Researcher: The target is the ribosomal silencing factor RsfS from Chloroflexota: MHTCAGPWQRPTRAGARACTRRTDLDTTERARRIADILTDKLAEDIMVLDLRGTTIVADYFVICSGTSERQLKALVDALMEQMDAEKMPALRVEGSPESGWILVDFGGVIVHIFSPERRAYYRLEQLWSGAKVVVRIA

The starting binder is a nanobody: EVQLVESGGGVVQPGGSLRLSCAASGFTDDLYIMAWYRQAAGIERELIASILSDGSTFYVDSVKGRFTISRDNSENTMYLQMNSLRAEDTGLYYCARLNLMRLDDFYWGQGTLVTVSS

Predicted starting complex, target first:
């Protein structure tokens, strides 16, 4: 992995290096930014899975939980608005807060936002034993 | 339309073996998980094992070393080889598939019954 970012750090808004000079950030920086937004909006159990080397269709999954339909909507809205403002708009969004599962595709980074019940049902992180967990925030 | 069809269930004595098959048709996804779930009477389906489109596998602790998930070269048929079967392995076994690039629920087969009894 060649990015200007150093080793993965806690997802915060602080300390992005000057390597973000392009409007089309590499997928590692995109995943980091997404995790920061979700942390700021108090998403639970944030996990970033590194899929590089296991598949060519996506570089990262970001998985998190929201405790209510309202929080699920707030997470999606914040992610869409802030990523769009930074010139990294989502390519597509599927699902709904009412369904308890929302997928947001940022081109190489797939974000899964779950209610706790739907997350426990699917257990994506357990099903994907070949991925490396590079970030975990409770 | 997409379809998952399980087969291979049956009655077997403790310590015996069975091989389940799941034939998938109509799927066009490139990144997916296929999995076996088991449902005993009166409880929710539980994950047993999974295989990712790249071939990597996962097993829950209760079946590690006894069960092996695999698929054919075309990736149209997934298998579950079950060895050293125990009474608690009795249940309805479901094949499931999840597209990881789209928000699809698991597609489920209709299930195949495995009964382990002496």
């Amino acid at each position: 992995m060649h990015t200007c970012a150093g080793p993965w750090q806690r997802p915060t808004r602080a300390g992005a290096r000057a390597c973000t000079r392009r409007t089309d950030l590499d997928t590692t920086e995109r995943a980091r930014r997404i995790a920061d937004i979700l942390t700021d909006k108090l998403a639970e159990d944030i996990m970033v899975l590194d899929l590089r080397g296991t598949t060519i269709v996506a570089d990262y999954f970001v998985i998190c939980s929201g405790t209510s339909e309202r929080q699920l909507k707030a997470l999606v809205d914040a992610l869409m608005e802030q990523m769009d403002a930074e010139k990294m708009p989502a390519l597509r969004v599927e699902g709904s807060p009412e369904s308890g599962w929302i997928l947001v595709d940022f081109g190489g980074v797939i974000v899964h936002i779950f209610s706790p019940e739907r997350r426990a049902y699917y257990r994506l992180e357990q099903l994907w034993s070949g991925a490396k967990v590079v970030v975990r925030i409770a | 339309e997409v379809q998952l069809v399980e087969s291979g269930g049956g009655v077997v004595q403790p310590g015996g073996s069975l091989r389940l098959s799941c034939a998938a048709s109509g799927f066009t996804d490139d990144l997916y998980i296929m999995a076996w779930y088991r449902q005993a009477a009166g409880i929710e389906r539980e994950l047993i094992a999974s295989i990712l489109s790249d071939g990597s596998t996962f097993y829950v602790d209760s079946v590690k070393g006894r069960f092996t998930i695999s698929r054919d070269n075309s990736e149209n048929t997934m298998y579950l080889q079950m060895n050293s079967l125990r009474a608690e392995d009795t249940g309805l076994y479901y094949c499931a598939r999840l597209n990881l690039m789209r928000l699809d629920d698991f597609y489920w087969g209709q299930g195949t019954l495995v009964t382990v009894s002496s």

How does it sit?

Modeller: All structures and binding outcomes here are computed predictions, not measurements. Numbering is sequential along each chain, not by an antibody scheme.

In the binder's CDR3, Leu100 rests against target Phe61 and Trp128, and Met101 against target Val57 and Ile110. The backbones of binder Met101 and Leu103 hydrogen-bond to target Arg92 and Glu94 respectively, and binder Arg102 forms a salt bridge with that glutamate. CDR1 and CDR2 cover the target around Thr55 and from Gln126 to Ser129.

Researcher: Binder Leu31 touches target Thr55 and Val57, Ser50 hydrogen-bonds to the target's Leu127 backbone, and Leu98 meets target Trp101. Is L31R/S50I/L98I expected to increase affinity?

Modeller: No, a decrease is expected, so the starting design stays. No reliable pose emerges, leaving no contacts to explain the result.

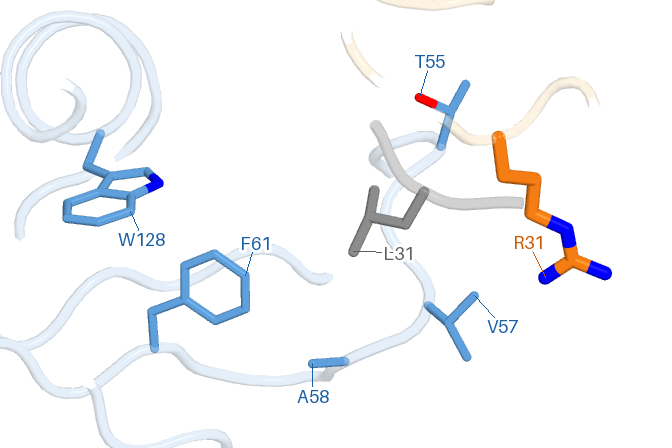
L31R near target Thr55 and Val57, with the old side chain gray, the new one orange and target residues blue. Here and below, any dashes link polar atoms that lie close in one sampled model; some don't hold up in repeat predictions, and the text doesn't count them.

Researcher: Binder Phe58 lies against target Gln126, Leu127 and Ser129. How does F58L alter recognition?

Modeller: Predicted recognition is about the same, and Phe58 stays. Leucine keeps target Leu127 and Ser129, suggesting the ring is dispensable here.

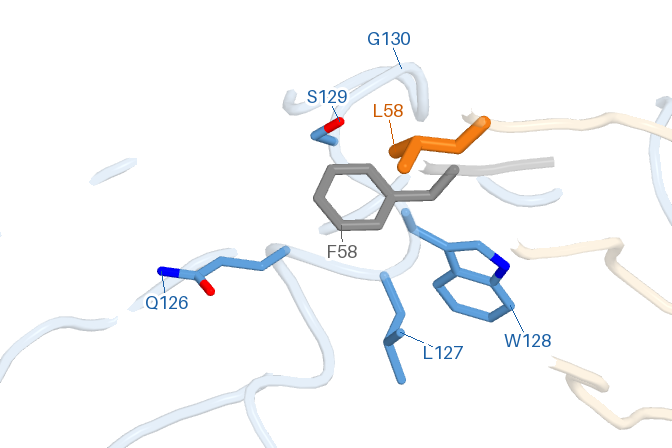
F58L beside target Gln126, Leu127 and Ser129.

Researcher: Binder Ile33 touches target Leu127 and Trp128, Leu98 target Trp101, and Leu100 target Phe61 and Trp128. After I33W/L98F/L100P, is binding more or less avid?

Modeller: More avid, as modelled, and this becomes the running best. Trp33 meets target Ile56, and Phe98 target Leu127. Pro100 keeps the aromatic contacts and adds a backbone hydrogen bond to target His112. Larger rings and a stiffer loop may help, but no mutation can be credited alone.

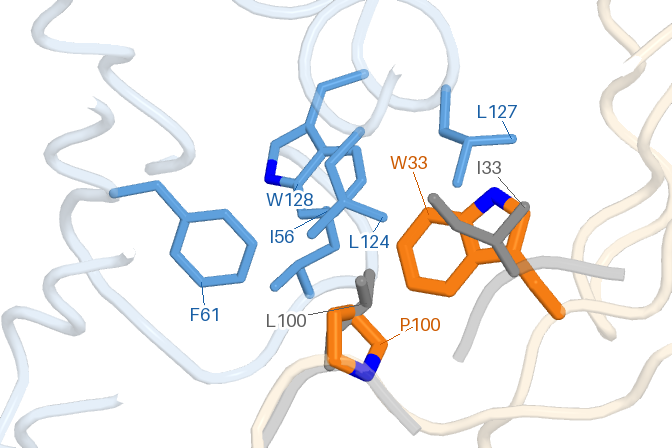
L100P and I33W among target Ile56, Phe61, Leu127 and Trp128.

Researcher: W33Y/P100T replaces the binder's tryptophan on target Ile56 and its proline by target Phe61, Trp128 and His112. Briefly, what is the expected effect?

Modeller: It is expected to diminish binding and is dropped. Thr100 keeps proline's contacts, while Tyr33 holds target Ile56 and adds Trp128, so the contacts don't explain the loss.

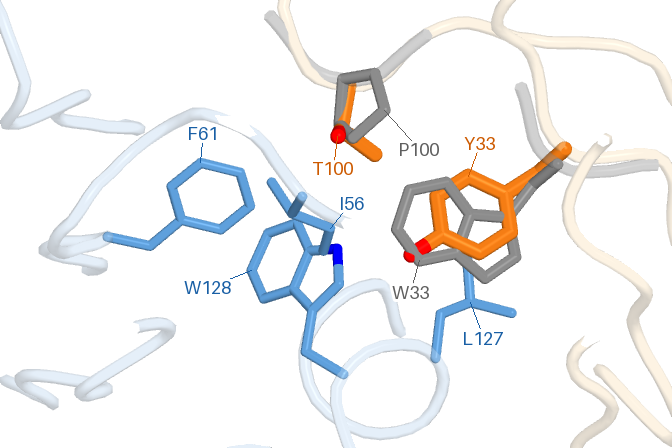
P100T and W33Y near target Ile56, Phe61 and Trp128.

Researcher: Binder Leu52 now leans on target Thr55. If I order L52N, should it bind better or worse than the running best?

Modeller: Neither; the prediction is about the same, so Leu52 stays. Asn52 finds no lasting partner, and binder Asp54 loses its hydrogen bond to target Thr55, which apparently matters little.

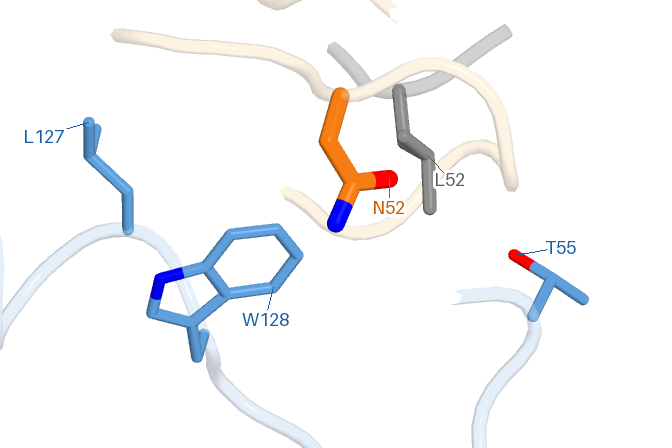
L52N with target Thr55, Leu127 and Trp128.

Researcher: L31I/L52V changes that leucine along with binder Leu31, which grazes target Ile56. Is affinity expected to rise?

Modeller: No real change is expected, and neither is kept. Ile31 has no stable contact and Val52 only brushes target Thr55 and Ile56, so both positions seem peripheral in this pose.

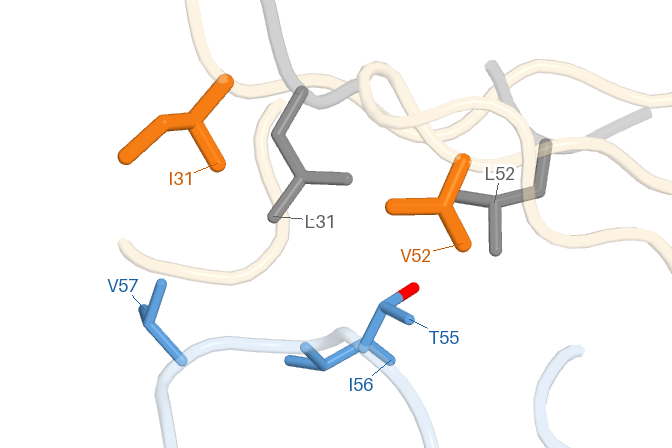
L52V and L31I by target Thr55, Ile56 and Val57.

Researcher: Binder Phe58 contacts target Gln126 and Ser129. How does F58S affect recognition?

Modeller: Modelled recognition is essentially unchanged, as is the running best. Serine retains only target Ser129, again suggesting the ring contributes little in this pose.

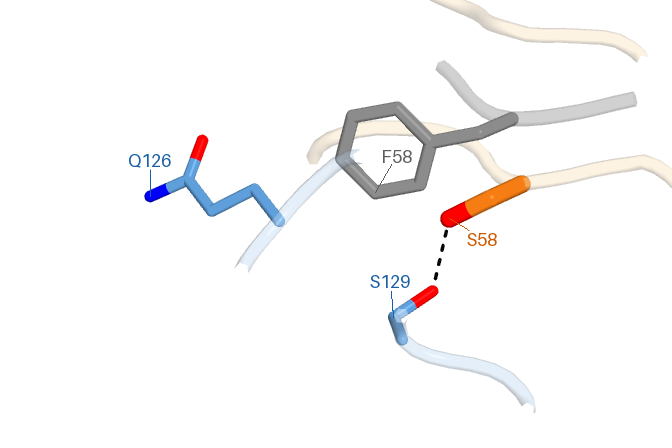
F58S beside target Gln126 and Ser129.

Researcher: Binder Leu31 skims target Ile56, while Phe106 sits against target Trp101 and Tyr122. Does L31Q/F106D bind more or less avidly?

Modeller: Far more avidly, by prediction, making it the running best. Gln31 lightly touches target Thr55 through Val57, and Asp106 has no steady partner. Elsewhere, binder Trp33 trades target Ile56 for Leu124, and binder Tyr37 meets target Tyr121, hydrogen-bonding to its backbone. Removing the bulky phenylalanine may let the binder settle onto this helical patch, though the mutations aren't tested separately.

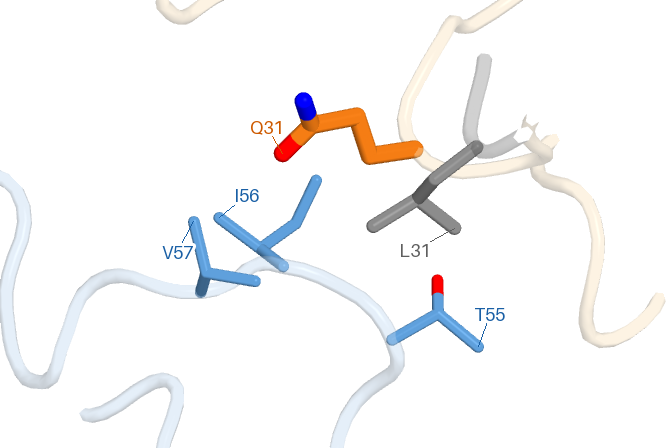
L31Q near target Thr55, Ile56 and Val57.

Researcher: Binder Leu52 now contacts target Leu127 and Trp128, and Ser56 just reaches target Leu127. What effect is expected from L52I/S56P?

Modeller: Essentially none is expected, so it isn't adopted. Ile52 and Pro56 reproduce the old contacts, which probably explains the tie.

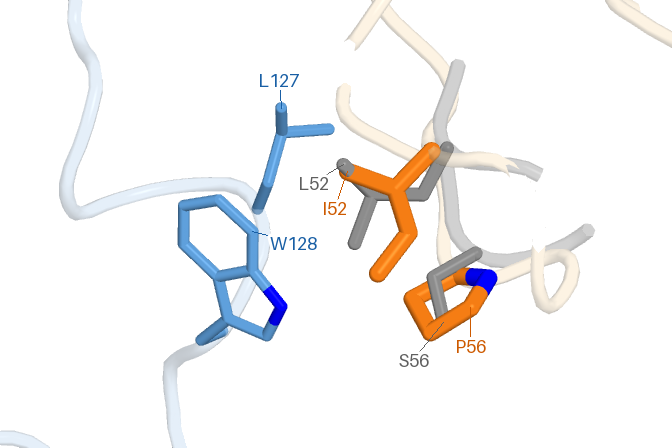
L52I and S56P beside target Leu127 and Trp128.

Researcher: Binder Gln31 skirts target Thr55 through Val57, Trp33 presses on target Leu124 and Leu127, and Asp104 lies near the like-charged target Glu94. Would Q31W/W33F/D104N be a better or worse binder to order?

Modeller: Far worse, according to the prediction, and it is discarded. Trp31 meets target Thr55 and Val57, Phe33 meets target Leu127 and Trp128, and Asn104 holds nothing steadily. The pose shifts and binder Tyr37 loses target Tyr121, plausibly outweighing any relief of repulsion.

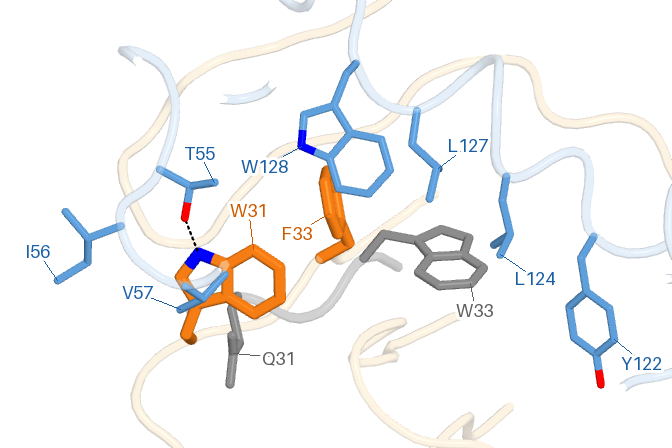
W33F and Q31W with target Thr55, Val57, Leu124, Leu127 and Trp128.

Researcher: Binder Phe58 touches target Arg123, Gln126 and Leu127. Binder Leu103 contacts target Glu94, Trp101, Ile102 and Leu103, with a backbone hydrogen bond to that glutamate. Should F58Y/L103Q increase affinity?

Modeller: No, a decrease is expected, and the running best stands. Tyr58 gains a hydrogen bond to target Arg123, and Gln103 to the target's Trp101 backbone, but they lose target Leu127 and Ile102 respectively. The new bonds may not repay the cost of taking polar groups out of water.

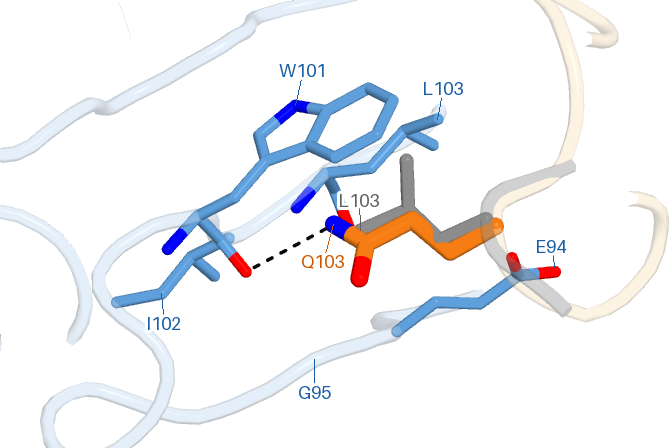
L103Q among target Glu94, Trp101, Ile102 and Leu103.

Researcher: Q31G/W33I replaces the binder's glutamine near target Thr55 through Val57 and its tryptophan on target Leu124 and Leu127. How does recognition change?

Modeller: Predicted recognition worsens greatly, so neither is retained. Gly31 grazes target Thr55 and Ile56. Ile33 touches target Leu127 and Trp128 but misses Leu124, perhaps lacking tryptophan's reach.

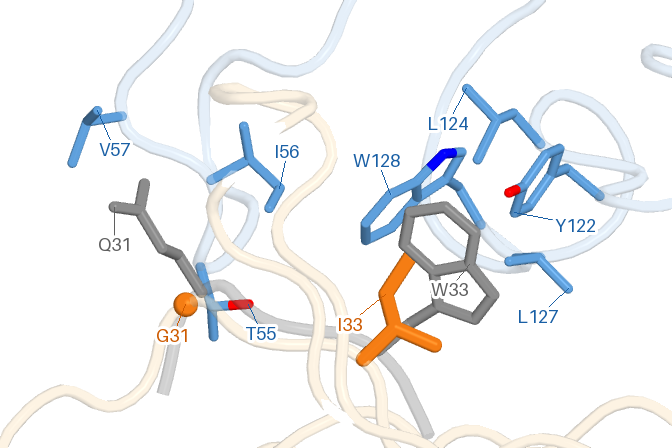
W33I and Q31G with target Thr55, Ile56, Leu124, Leu127 and Trp128.

Researcher: Binder Leu103 still bonds through its backbone to target Glu94 and lies along target Trp101 through Leu103. After L103P, is binding more or less avid?

Modeller: More avid, the model suggests, and this is the new running best. Proline, lacking a backbone NH, loses the hydrogen bond but still touches target Glu94, Trp101 and Leu103. Binder Trp33 gains target Trp101 and Tyr122, and binder Asp106 hydrogen-bonds to that tyrosine. Proline may hold CDR3 in a shape that seats these residues better.

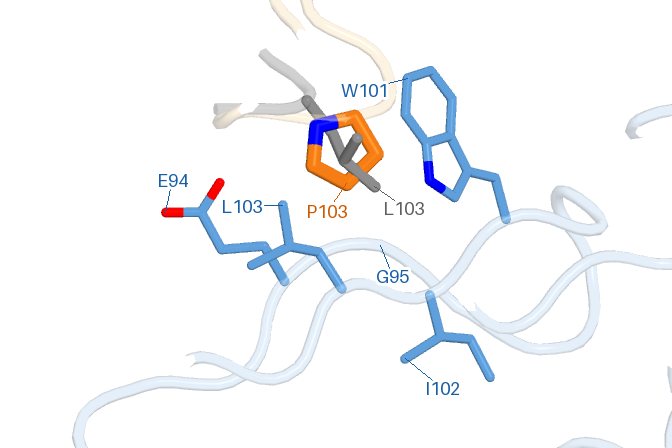
L103P against target Glu94, Trp101 and Leu103.

Researcher: Binder Trp33 now spans target Trp101, Tyr122, Leu124 and Leu127. In short, what should W33A do?

Modeller: It is expected to diminish binding sharply, so Trp33 stays. Alanine scarcely reaches target Leu127. Binder Phe98 picks up target Leu124 and Leu127 but apparently cannot replace tryptophan's broad hydrophobic surface.

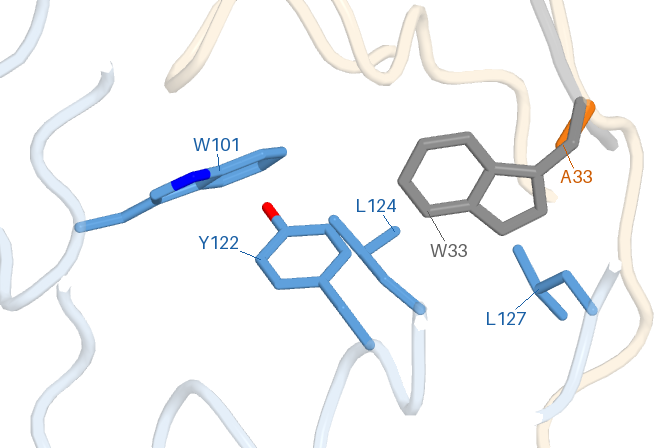
W33A among target Trp101, Tyr122, Leu124 and Leu127.

Researcher: W33L/F98R changes that same tryptophan and binder Phe98, which rests on target Tyr122. Is that variant better or worse than the running best?

Modeller: Far worse in predicted binding, and it is set aside. Arg98 still touches target Tyr122, but Leu33 keeps only target Leu127. An underfilled patch seems likely, and the added charge may also cost something.

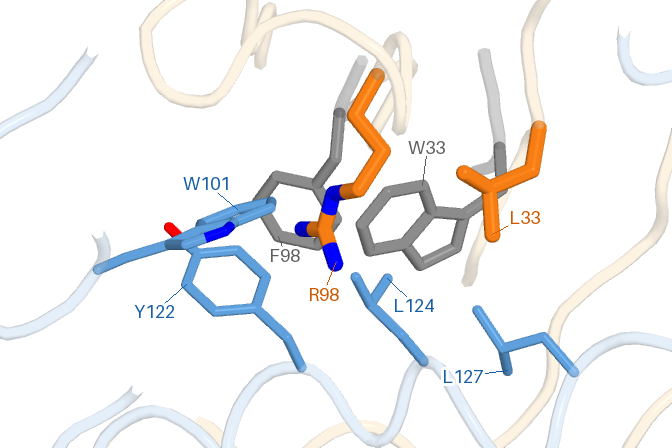
W33L and F98R near target Trp101, Tyr122, Leu124 and Leu127.

Researcher: Binder Phe58 meets target Arg123 and Gln126, while Asp104 brushes target Gly95, Ser96, Ser99 and Trp101. Is F58L/D104T expected to raise affinity?

Modeller: No, it is expected to fall, so neither carries forward. Leu58 keeps its partners and adds target Leu127, and Thr104 grazes target Glu94 and Gly95. These contacts offer no clear cause.

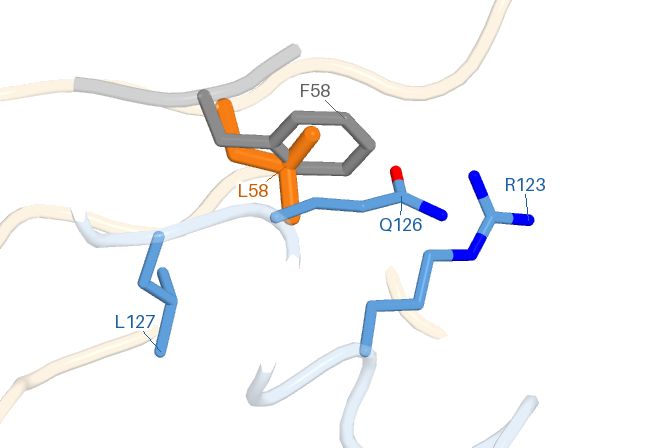
F58L beside target Arg123, Gln126 and Leu127.

Researcher: L52N/D104G changes that aspartate and binder Leu52, which lies on target Leu127 and Trp128. What happens to recognition?

Modeller: It is predicted to improve, and this becomes the running best. Asn52 touches target Leu127 and hydrogen-bonds to its backbone, binder Ser56 bonds to the target's Ser129 backbone, and Gly104 skims target Trp101. L52N alone is neutral in the earlier trial, so either its surroundings now suit it or removing the charge near target Glu94 helps, or both.

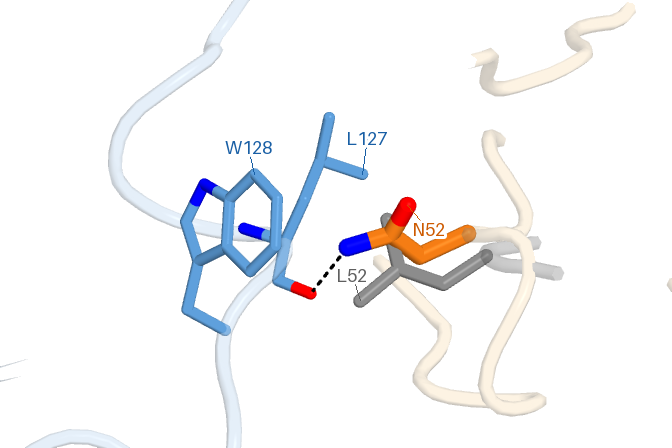
L52N beside target Leu127 and Trp128.

Researcher: N52M/S56A replaces the binder residues bonded to target Leu127 and Ser129. Does it bind more or less avidly?

Modeller: Less avidly, as computed, so Asn52 and Ser56 stay. Met52 lies against target Leu127 and Trp128, and Ala56 against target Ser129, but the hydrogen bonds vanish. Nonpolar contact seems a poor substitute for them.

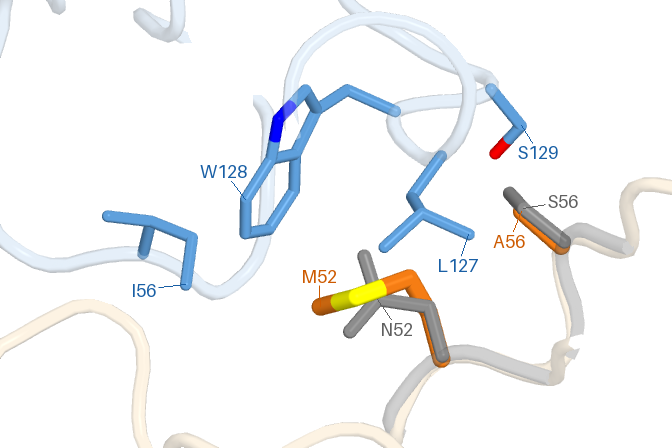
N52M and S56A with target Leu127, Trp128 and Ser129.

Researcher: Which design is best overall?

Modeller: The one carrying L31Q/I33W/L52N/L98F/L100P/L103P/D104G/F106D. It has a confidently modelled interface and is predicted to bind far better than the start: EVQLVESGGGVVQPGGSLRLSCAASGFTDDQYWMAWYRQAAGIERELIASINSDGSTFYVDSVKGRFTISRDNSENTMYLQMNSLRAEDTGLYYCARFNPMRPGDDYWGQGTLVTVSS

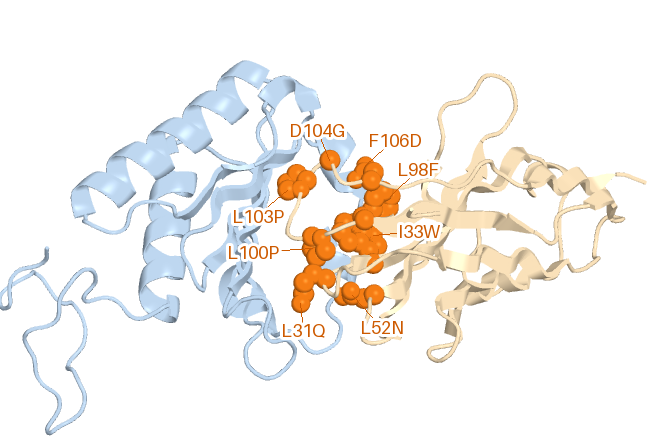
The final complex, with the target pale blue, the binder pale orange and side chains that differ from the start as orange spheres.

Researcher: What does this target want from a binder?

Modeller: Most clearly, the predictions favor tryptophan at binder position 33, spanning target Trp101, Tyr122, Leu124 and Leu127. Nearby, binder Tyr37 and Trp108 engage target Tyr121, while binder Phe98 and Asp106 offer target Tyr122 a ring and a hydrogen bond.

In CDR3 they favor proline at 103 against the target's strands. Binder Pro100 covers target Trp128, and the hydrophobic Met101 reaches target Val57, Phe61 and Ile110. In CDR2 they favor small polar side chains, Asn52 and Ser56, bonding to the target's backbone at Leu127 and Ser129. Binder Gln31 and Gly104 touch only lightly, and their individual value is uncertain.

They argue against shrinking binder position 33, making both 52 and 56 nonpolar once those bonds form, or assuming that any added hydrogen bond will help.